# Fitting an antibody Fv to a DUF3717 domain-containing protein

The site on this DUF3717 domain-containing protein poses a mixed chemical problem. Its helices and loops put greasy side chains right beside charged and polar ones, so a binder has to cover the former while leaving the latter with water or a suitable partner.

Target sequence: MSEISIHELEAAINFWRARSPSSGDELVLCKEASALSKPYALMIVQRQHTLSPDRLDGIAKLAWQSYVHLKNSL

Starting Fv: VH: EVQLVQSGAEVKKPGSSVKVSCKASGGTFSNYPISWVRQAPGQGLEWMGAIFPKYGLANYAQKFQGRVTITADESTSTAYMELSSLRSEDTAVYYCARGTFFPFLLVYWGQGTLVTVSS VL: NFMLTQPHSVSESPGKTVTISCTRSSGSISSSYVQWYQQRPGSAPTTVIYENNKRPSGVPDRFSGSIDSSSNSASLTISGLKTEDEADYYCQSYDYFFSPAIFGGGTKLTVL

Structure prediction before any mutation:
């Protein structure tokens, strides 16, 4: 199972952000992007380069898994 | 909507410590890091460190390692920065700032706390 | 680890356009988002640009940000200058793991 790099997690966050309305809410995230942003912020504060996918749970895990499947289908 | 309100100005003697508070309102406190940034008179902005309140995990700039302690209290939505062994060079305005999901995008700023270190 | 270099000061007349540069010393300017902060005298900084070119709500559209990979720099452009734009302007970026908040030295904008 591949570790998730910080760059890959950022790409997933940006994938979900592209599905949000563009008006005035750029500082407010949809549920998928919001859920992924927390492990992303934690990686930066702890200076962790990678994250195991198994450490994602709830909406974050679903958001990651859906991103991977949708990205590969495009 | 997110507001950060800091404790009042302080006058300190060299060798002492200062603890500045930063109370957040209008948003989720625990889920986003709080940074501390200082500005000496006539100088630029200098990042000191940050904390992720949910996990109590802090990261410090190398310059301040060993002198700064950043903490958070989720129950009061308050972050704290304590700087020890104060010198006259520590005279500055100290800001707290909160990012978004990019924790170093400092979007919301406190009003600043002047700390004066004088002998 | 990198530095962000800004001109110390710029000046321009009301109604004109000014551009403030922010040059990254090593690594690509495109590898991390660039923010711009405005600081009026005696006040806390406020964000005028985030994520290279986005404006927070309430910031006039005469403020714009851009990235130029060939010069390895970011720019803040203020058109239709007003006297209230007189302030210090800081660019900021980050290195995920080594320097998580790196500020430029700041630029004093004078509106004459």

Every binding verdict here comes from a prediction, and the structures are likewise computed, not measured. HC and LC mark the binder's heavy and light chains, each numbered sequentially, and residues without a chain label are the target's. Each candidate is compared with the template, the best design so far.

## HC phenylalanine 52 to isoleucine, LC tyrosine 96 to threonine

HC Phe52 rests on Ala41 and Val45. LC Tyr96 lies against Ile6, His7, Glu10, Tyr40 and Ile44, and hydrogen-bonds to Glu10. According to the prediction, these swaps make the binder worse at holding the target. The candidate cannot be placed reliably, so lost aromatic packing is only a plausible cause, and neither swap can be blamed alone.

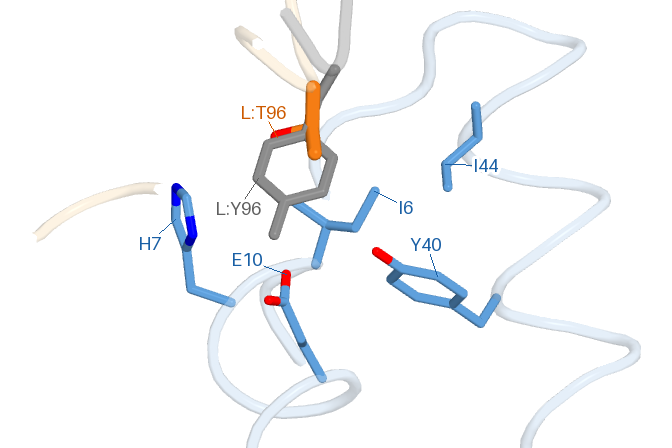
LC tyrosine 96 to threonine, with the old side chain gray, the new one orange, and target Ile6, His7, Glu10, Tyr40 and Ile44 blue. Only one of the repeated predictions is pictured each time, with dashes for its possible hydrogen bonds; a bond that most other predictions lack is treated as absent in the text.

## HC asparagine 31 to tyrosine

HC Asn31, in CDR-H1, has no lasting contact with the target. The model says tyrosine leaves the interface intact, with no clear gain. The new ring reaches Leu29, but that contact apparently adds little.

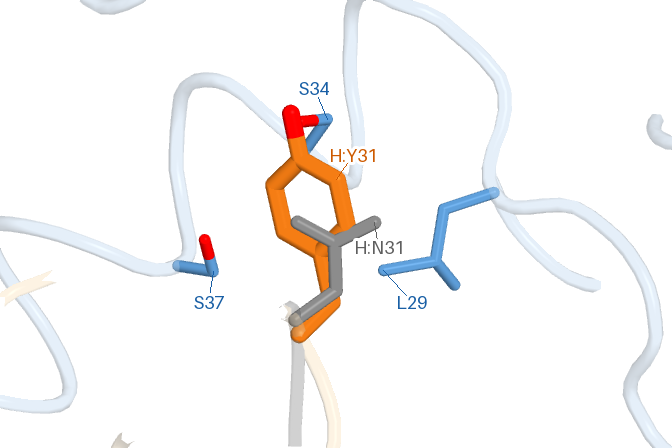
HC asparagine 31 to tyrosine near target Leu29, Ser34 and Ser37, with the old binder overlaid on the new pose.

## HC proline 53 to isoleucine, LC phenylalanine 98 to glycine

HC Pro53 makes no consistent contact, and LC Phe98 only grazes Arg47. This variant probably binds more strongly, by the model's estimate, and becomes the template.

Neither new residue adds a contact, though LC Phe97 gains Ile44 and HC Phe101 loses Arg17. Removing proline and introducing glycine both loosen a backbone, so the loops may settle more comfortably. The credit cannot be divided between the swaps.

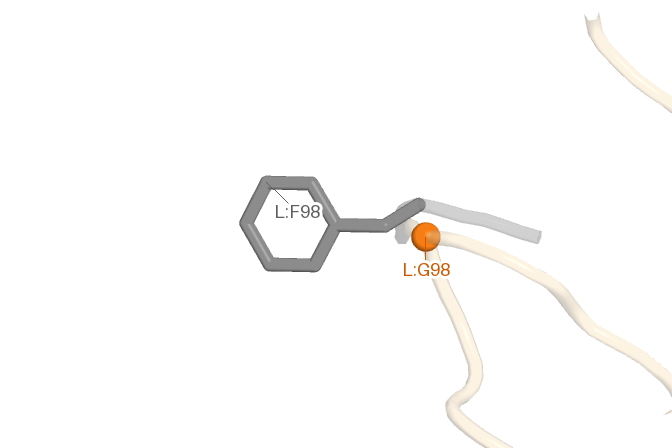
LC phenylalanine 98 to glycine, with no target residue near enough to draw.

## LC tyrosine 96 to isoleucine

In this template LC Tyr96 covers Ile6, His7, Glu10 and Tyr40, still hydrogen-bonded to Glu10. Isoleucine is predicted to make the binder no better or worse at holding the target. It keeps only Ile6, and LC Phe97 slips off Ile44. The contacts do not explain why so much loss is tolerated.

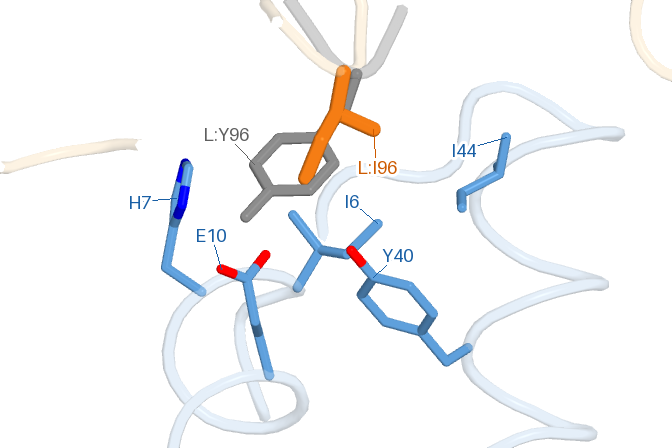
LC tyrosine 96 to isoleucine beside target Ile6, His7, Glu10, Tyr40 and Ile44.

## HC phenylalanine 101 to isoleucine, LC tyrosine 94 to phenylalanine

HC Phe101, in CDR-H3, sits among Ile13, Leu29, Ser37 and Tyr40, while LC Tyr94 just brushes Glu10. The model says the pair leaves the interface about as strong as before. HC Ile101 keeps all those partners except Tyr40, and LC Phe94 makes no persistent contact. A smaller hydrophobic side chain seems sufficient against Ile13 and Leu29.

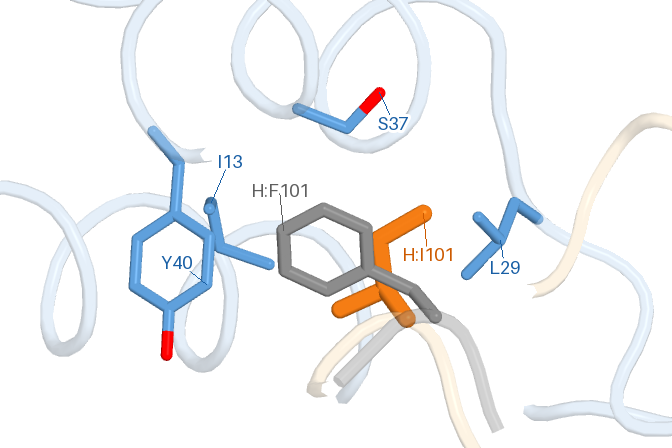
HC phenylalanine 101 to isoleucine among target Ile13, Leu29, Ser37 and Tyr40.

## LC tyrosine 33 to asparagine

LC Tyr33, in CDR-L1, hydrogen-bonds to Asn14. The asparagine variant is expected to bind about as strongly. The shorter side chain loses that bond and merely skims Glu10. Several heavy-chain contacts go too, but HC Phe102 picks up Ile13 and Asn14, which may compensate.

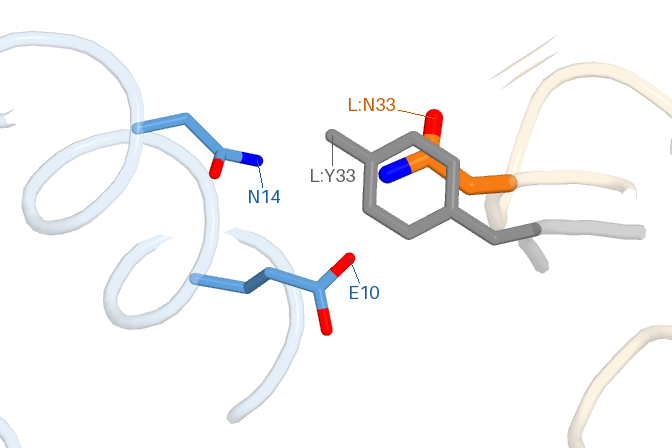
LC tyrosine 33 to asparagine near target Glu10 and Asn14.

## LC serine 31 to threonine

LC Ser31 makes only glancing contact with His7. According to the prediction, threonine makes the binder better at holding the target, and the swap joins the template.

LC Thr31 now presses against His7, plausibly because of its extra methyl group. LC Tyr33 also settles against Asn14 and LC Tyr94 against Glu10. This closer fit seems to outweigh the lost backbone hydrogen bonds involving Val28 and Arg47.

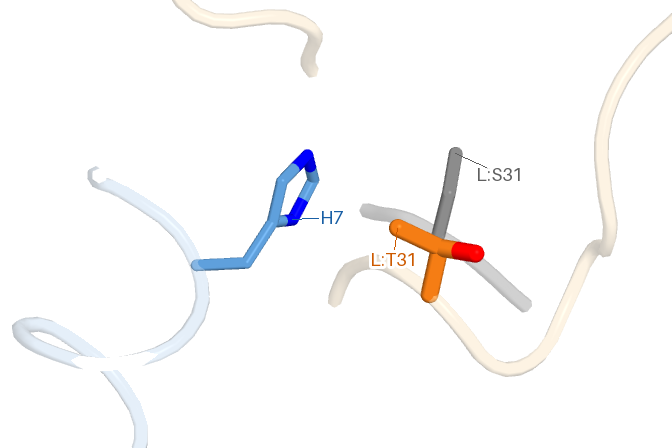
LC serine 31 to threonine next to target His7.

## LC phenylalanine 97 to asparagine

LC Phe97, in CDR-L3, spans Ile6, Ile44 and the loop residues Arg47, Gln48 and His49. The model says asparagine weakens the interface. The amide hydrogen-bonds to His49, but the ring's packing is gone, and LC Tyr96 no longer leans on Glu10. Perhaps the new bond does not repay the cost of taking an amide out of water.

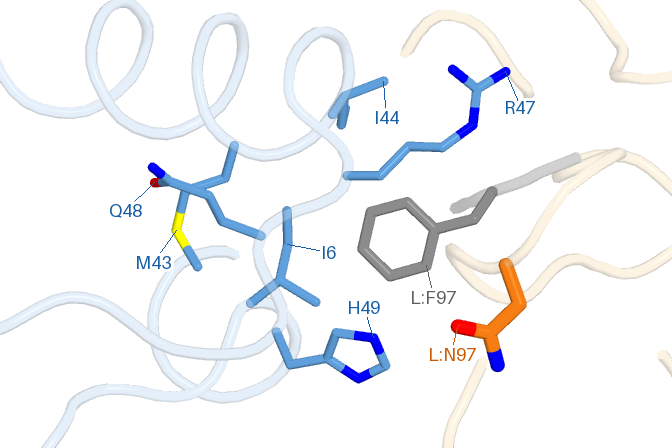
LC phenylalanine 97 to asparagine near target Ile6, Ile44, Arg47, Gln48 and His49.

## HC asparagine 59 to arginine, LC tyrosine 94 to phenylalanine

HC Asn59 lies against Ile44, and LC Tyr94 now both touches and hydrogen-bonds to Glu10. This variant probably binds less strongly, going by the prediction.

HC Arg59 bonds to the Ile44 backbone but brings positive charge close to Arg47. LC Phe94, lacking the hydroxyl, lets go of Glu10, and CDR-H2 loses hydrogen bonds to Ser34 and Ser37. Repulsion and lost bonds are both credible causes, so either swap could be responsible.

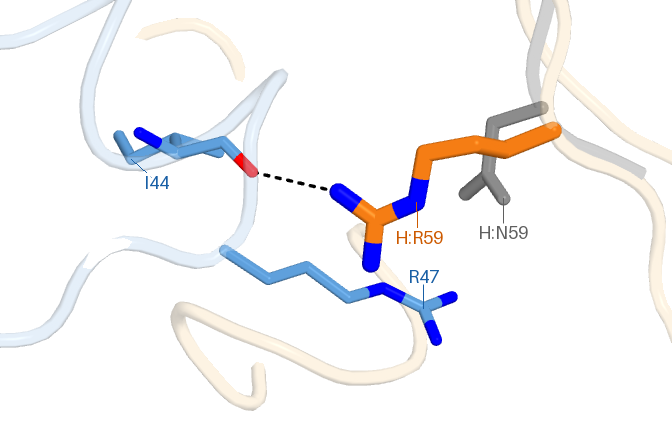
HC asparagine 59 to arginine near target Ile44 and Arg47, with the old binder overlaid on the new pose.

## LC tyrosine 96 to arginine

LC Tyr96 contacts Ile6, His7 and Tyr40 as well as its hydrogen-bond partner Glu10. Arginine is predicted to make the binder far worse at holding the target.

It forms a salt bridge with Glu10 and keeps Ile6, yet abandons His7 and Tyr40, while LC Tyr94 loses Glu10. Isoleucine also sheds contacts here without a penalty, so the likelier problem is burying a charge in partly greasy surroundings and disturbing an existing Glu10 partner.

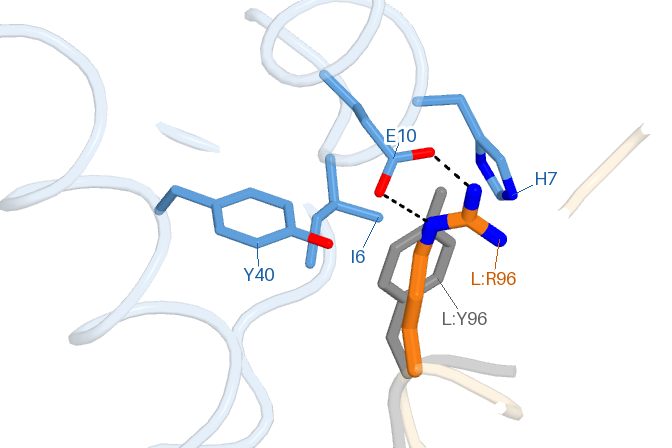
LC tyrosine 96 to arginine beside target Ile6, His7, Glu10 and Tyr40.

## HC phenylalanine 102 to asparagine

HC Phe102, in CDR-H3, lies over Glu10, Ile13 and Tyr40. The model says asparagine strengthens the interface, so this candidate becomes the template.

HC Asn102 hydrogen-bonds to Glu10 and Tyr40. A phenyl ring can cover a carboxylate and a hydroxyl, but an amide can replace the bonds they would make with water, which probably explains the gain. Added packing by HC Phe52 on Ile44 and HC Leu57 on Val45 may also help.

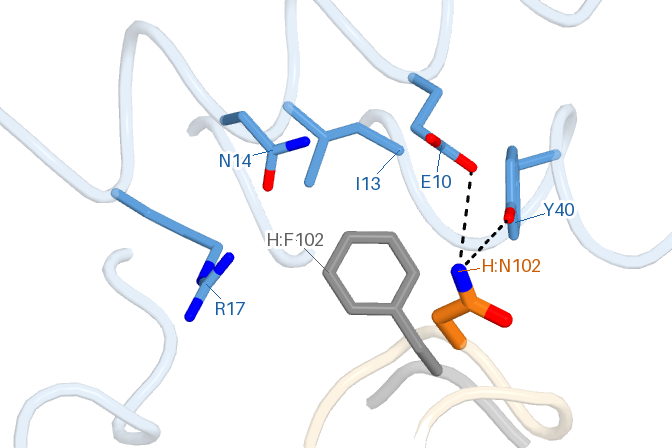
HC phenylalanine 102 to asparagine among target Glu10, Ile13, Asn14, Arg17 and Tyr40.

## HC phenylalanine 101 to valine

HC Phe101 now reaches Glu10, Ile13, Asn14, Arg17, Leu29 and Tyr40. According to the prediction, valine leaves the binder no better or worse at holding the target. It retains Ile13, Leu29 and Tyr40 and adds Ser37. As with isoleucine, covering the hydrophobic center of this patch appears to be enough.

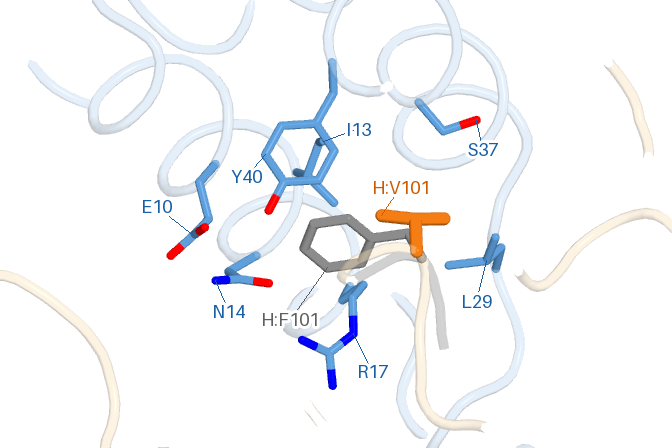
HC phenylalanine 101 to valine among target residues including Ile13, Leu29, Ser37 and Tyr40.

## LC tyrosine 96 to phenylalanine

LC Tyr96 nestles among Ile6, His7, Glu10, Tyr40 and Ile44, with a hydrogen bond to Glu10. The model says phenylalanine preserves the strength of the interface. The ring keeps all its packing partners but loses the bond, which may be dispensable because LC Tyr94 and HC Asn102 also serve Glu10.

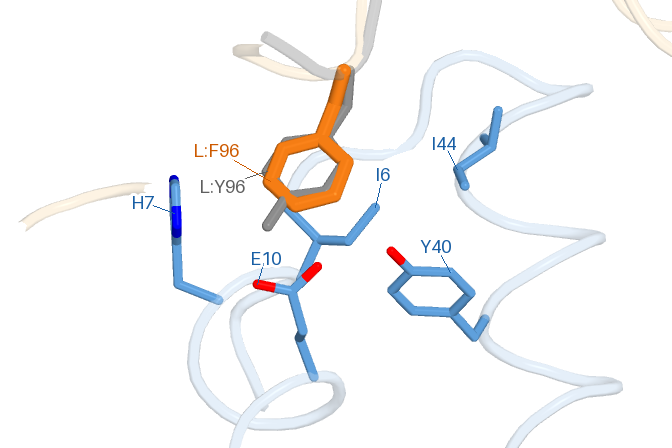
LC tyrosine 96 to phenylalanine beside target Ile6, His7, Glu10, Tyr40 and Ile44.

## HC valine 107 to aspartate, LC glycine 98 to aspartate

HC Val107 rests on Leu27, and LC Gly98 scarcely meets Arg47. The double aspartate variant is expected to bind about as strongly. LC Asp98 forms a salt bridge with Arg47, while HC Asp107 and HC Thr100 both come away from Leu27. The gain and loss may cancel, or both may simply be small.

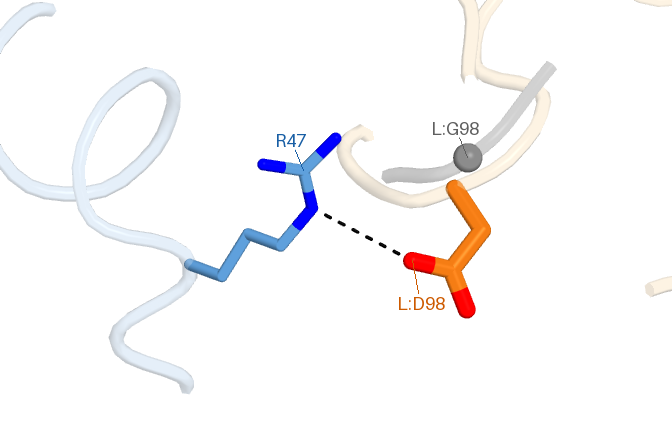
LC glycine 98 to aspartate next to target Arg47.

## HC tyrosine 55 to phenylalanine

HC Tyr55, in CDR-H2, lies along Ser37, Lys38 and Ala41, hydrogen-bonding to Ser37 and the backbones of Ser34 and Lys38. With phenylalanine, the predicted hold on the target is no better or worse. The bonds vanish and the packing stays, suggesting that the hydroxyl gains little by exchanging water for these partners.

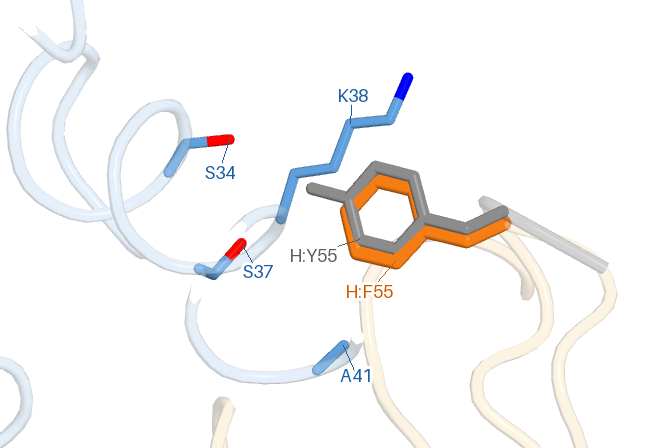
HC tyrosine 55 to phenylalanine along target Ser34, Ser37, Lys38 and Ala41.

## LC phenylalanine 97 to threonine

Here LC Phe97 touches Ile44, Arg47 and His49. The model says threonine leaves the interface about as strong.

LC Thr97 has no stable contact, but HC Pro103 gains Ile44, HC Tyr60 makes a backbone hydrogen bond with Arg47, and LC Tyr96 bonds to Tyr40. The ring thus seems dispensable in this template. Asparagine goes into an earlier template, so its poorer showing could reflect either side chain or context.

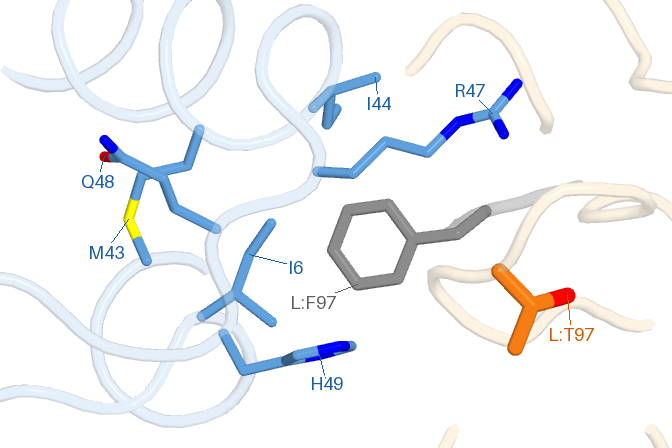
LC phenylalanine 97 to threonine near target Ile6, Ile44, Arg47, Gln48 and His49.

## HC lysine 54 to leucine, HC proline 103 to phenylalanine

HC Lys54 hydrogen-bonds to Ser34, and HC Pro103 lightly brushes Tyr40 and Ile44. This variant probably binds much less strongly, according to the model.

HC Leu54 loses touch with the target. HC Phe103 takes up Ile44 and Val45 just as HC Phe52 loses them, suggesting that the new ring crowds out the existing one. Losing the lysine's bond or the proline's rigidity could also matter, since neither swap is tested alone.

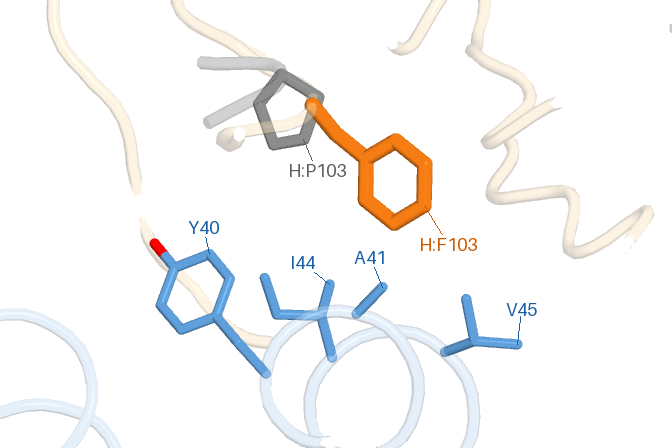
HC proline 103 to phenylalanine near target Tyr40, Ala41, Ile44 and Val45.

## HC tyrosine 55 to phenylalanine, LC threonine 31 to proline

HC Tyr55 packs and hydrogen-bonds along the helix from Ser34 to Ala41, while LC Thr31 sits against His7. According to the prediction, these swaps make the binder no better or worse at holding the target. HC Phe55 again keeps the packing without the bonds, and LC Pro31 still meets His7, which fits a need for compact nonpolar contact there.

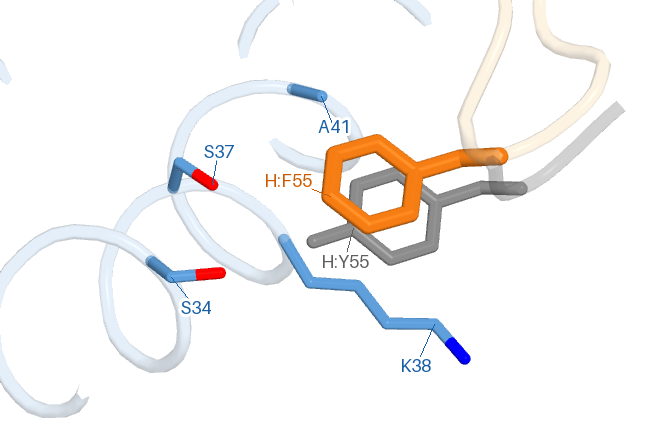
HC tyrosine 55 to phenylalanine beside target Ser34, Ser37, Lys38 and Ala41.

## What this target wants from a binder

The best design is the template that carries HC proline 53 to isoleucine, LC phenylalanine 98 to glycine, LC serine 31 to threonine and HC phenylalanine 102 to asparagine. It is predicted to bind far better than the start, with a confidently modelled interface.

Final Fv: VH: EVQLVQSGAEVKKPGSSVKVSCKASGGTFSNYPISWVRQAPGQGLEWMGAIFIKYGLANYAQKFQGRVTITADESTSTAYMELSSLRSEDTAVYYCARGTFNPFLLVYWGQGTLVTVSS VL: NFMLTQPHSVSESPGKTVTISCTRSSGSISTSYVQWYQQRPGSAPTTVIYENNKRPSGVPDRFSGSIDSSSNSASLTISGLKTEDEADYYCQSYDYFGSPAIFGGGTKLTVL

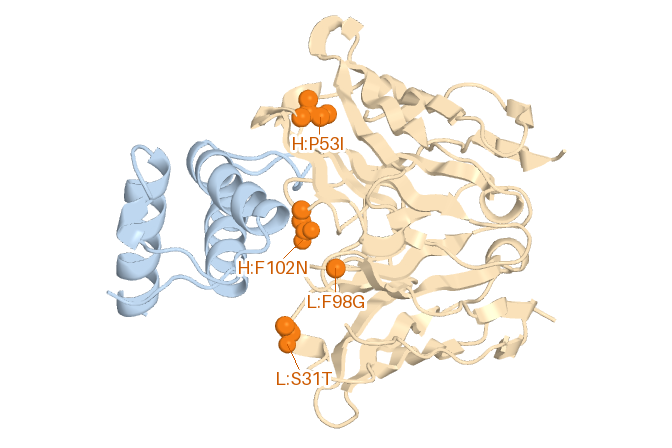
The whole final complex, with the target pale blue, the binder pale orange, and side chains that differ from the start as orange spheres.

The predictions favor neutral hydrogen-bond partners around Glu10, notably HC Asn102, which also serves Tyr40, alongside LC Tyr94. Next to these they favor hydrophobic side chains: a ring or isoleucine at LC position 96, and phenylalanine, isoleucine or valine at HC position 101. His7 suits a compact residue such as threonine at LC position 31.

HC Phe52, HC Leu57 and HC Phe104 cover the greasy stretch from Ala41 to Val45, and LC Glu51 pairs with Arg17, though none is tested alone. HC position 55 contributes a ring whose hydroxyl appears optional.

The predictions argue against arginine at LC position 96 and asparagine at LC position 97. More tentatively, since the evidence comes from paired swaps, they disfavor positive charge near Arg47, extra bulk at HC position 103, and shrinking HC Phe52 and LC Tyr96 together.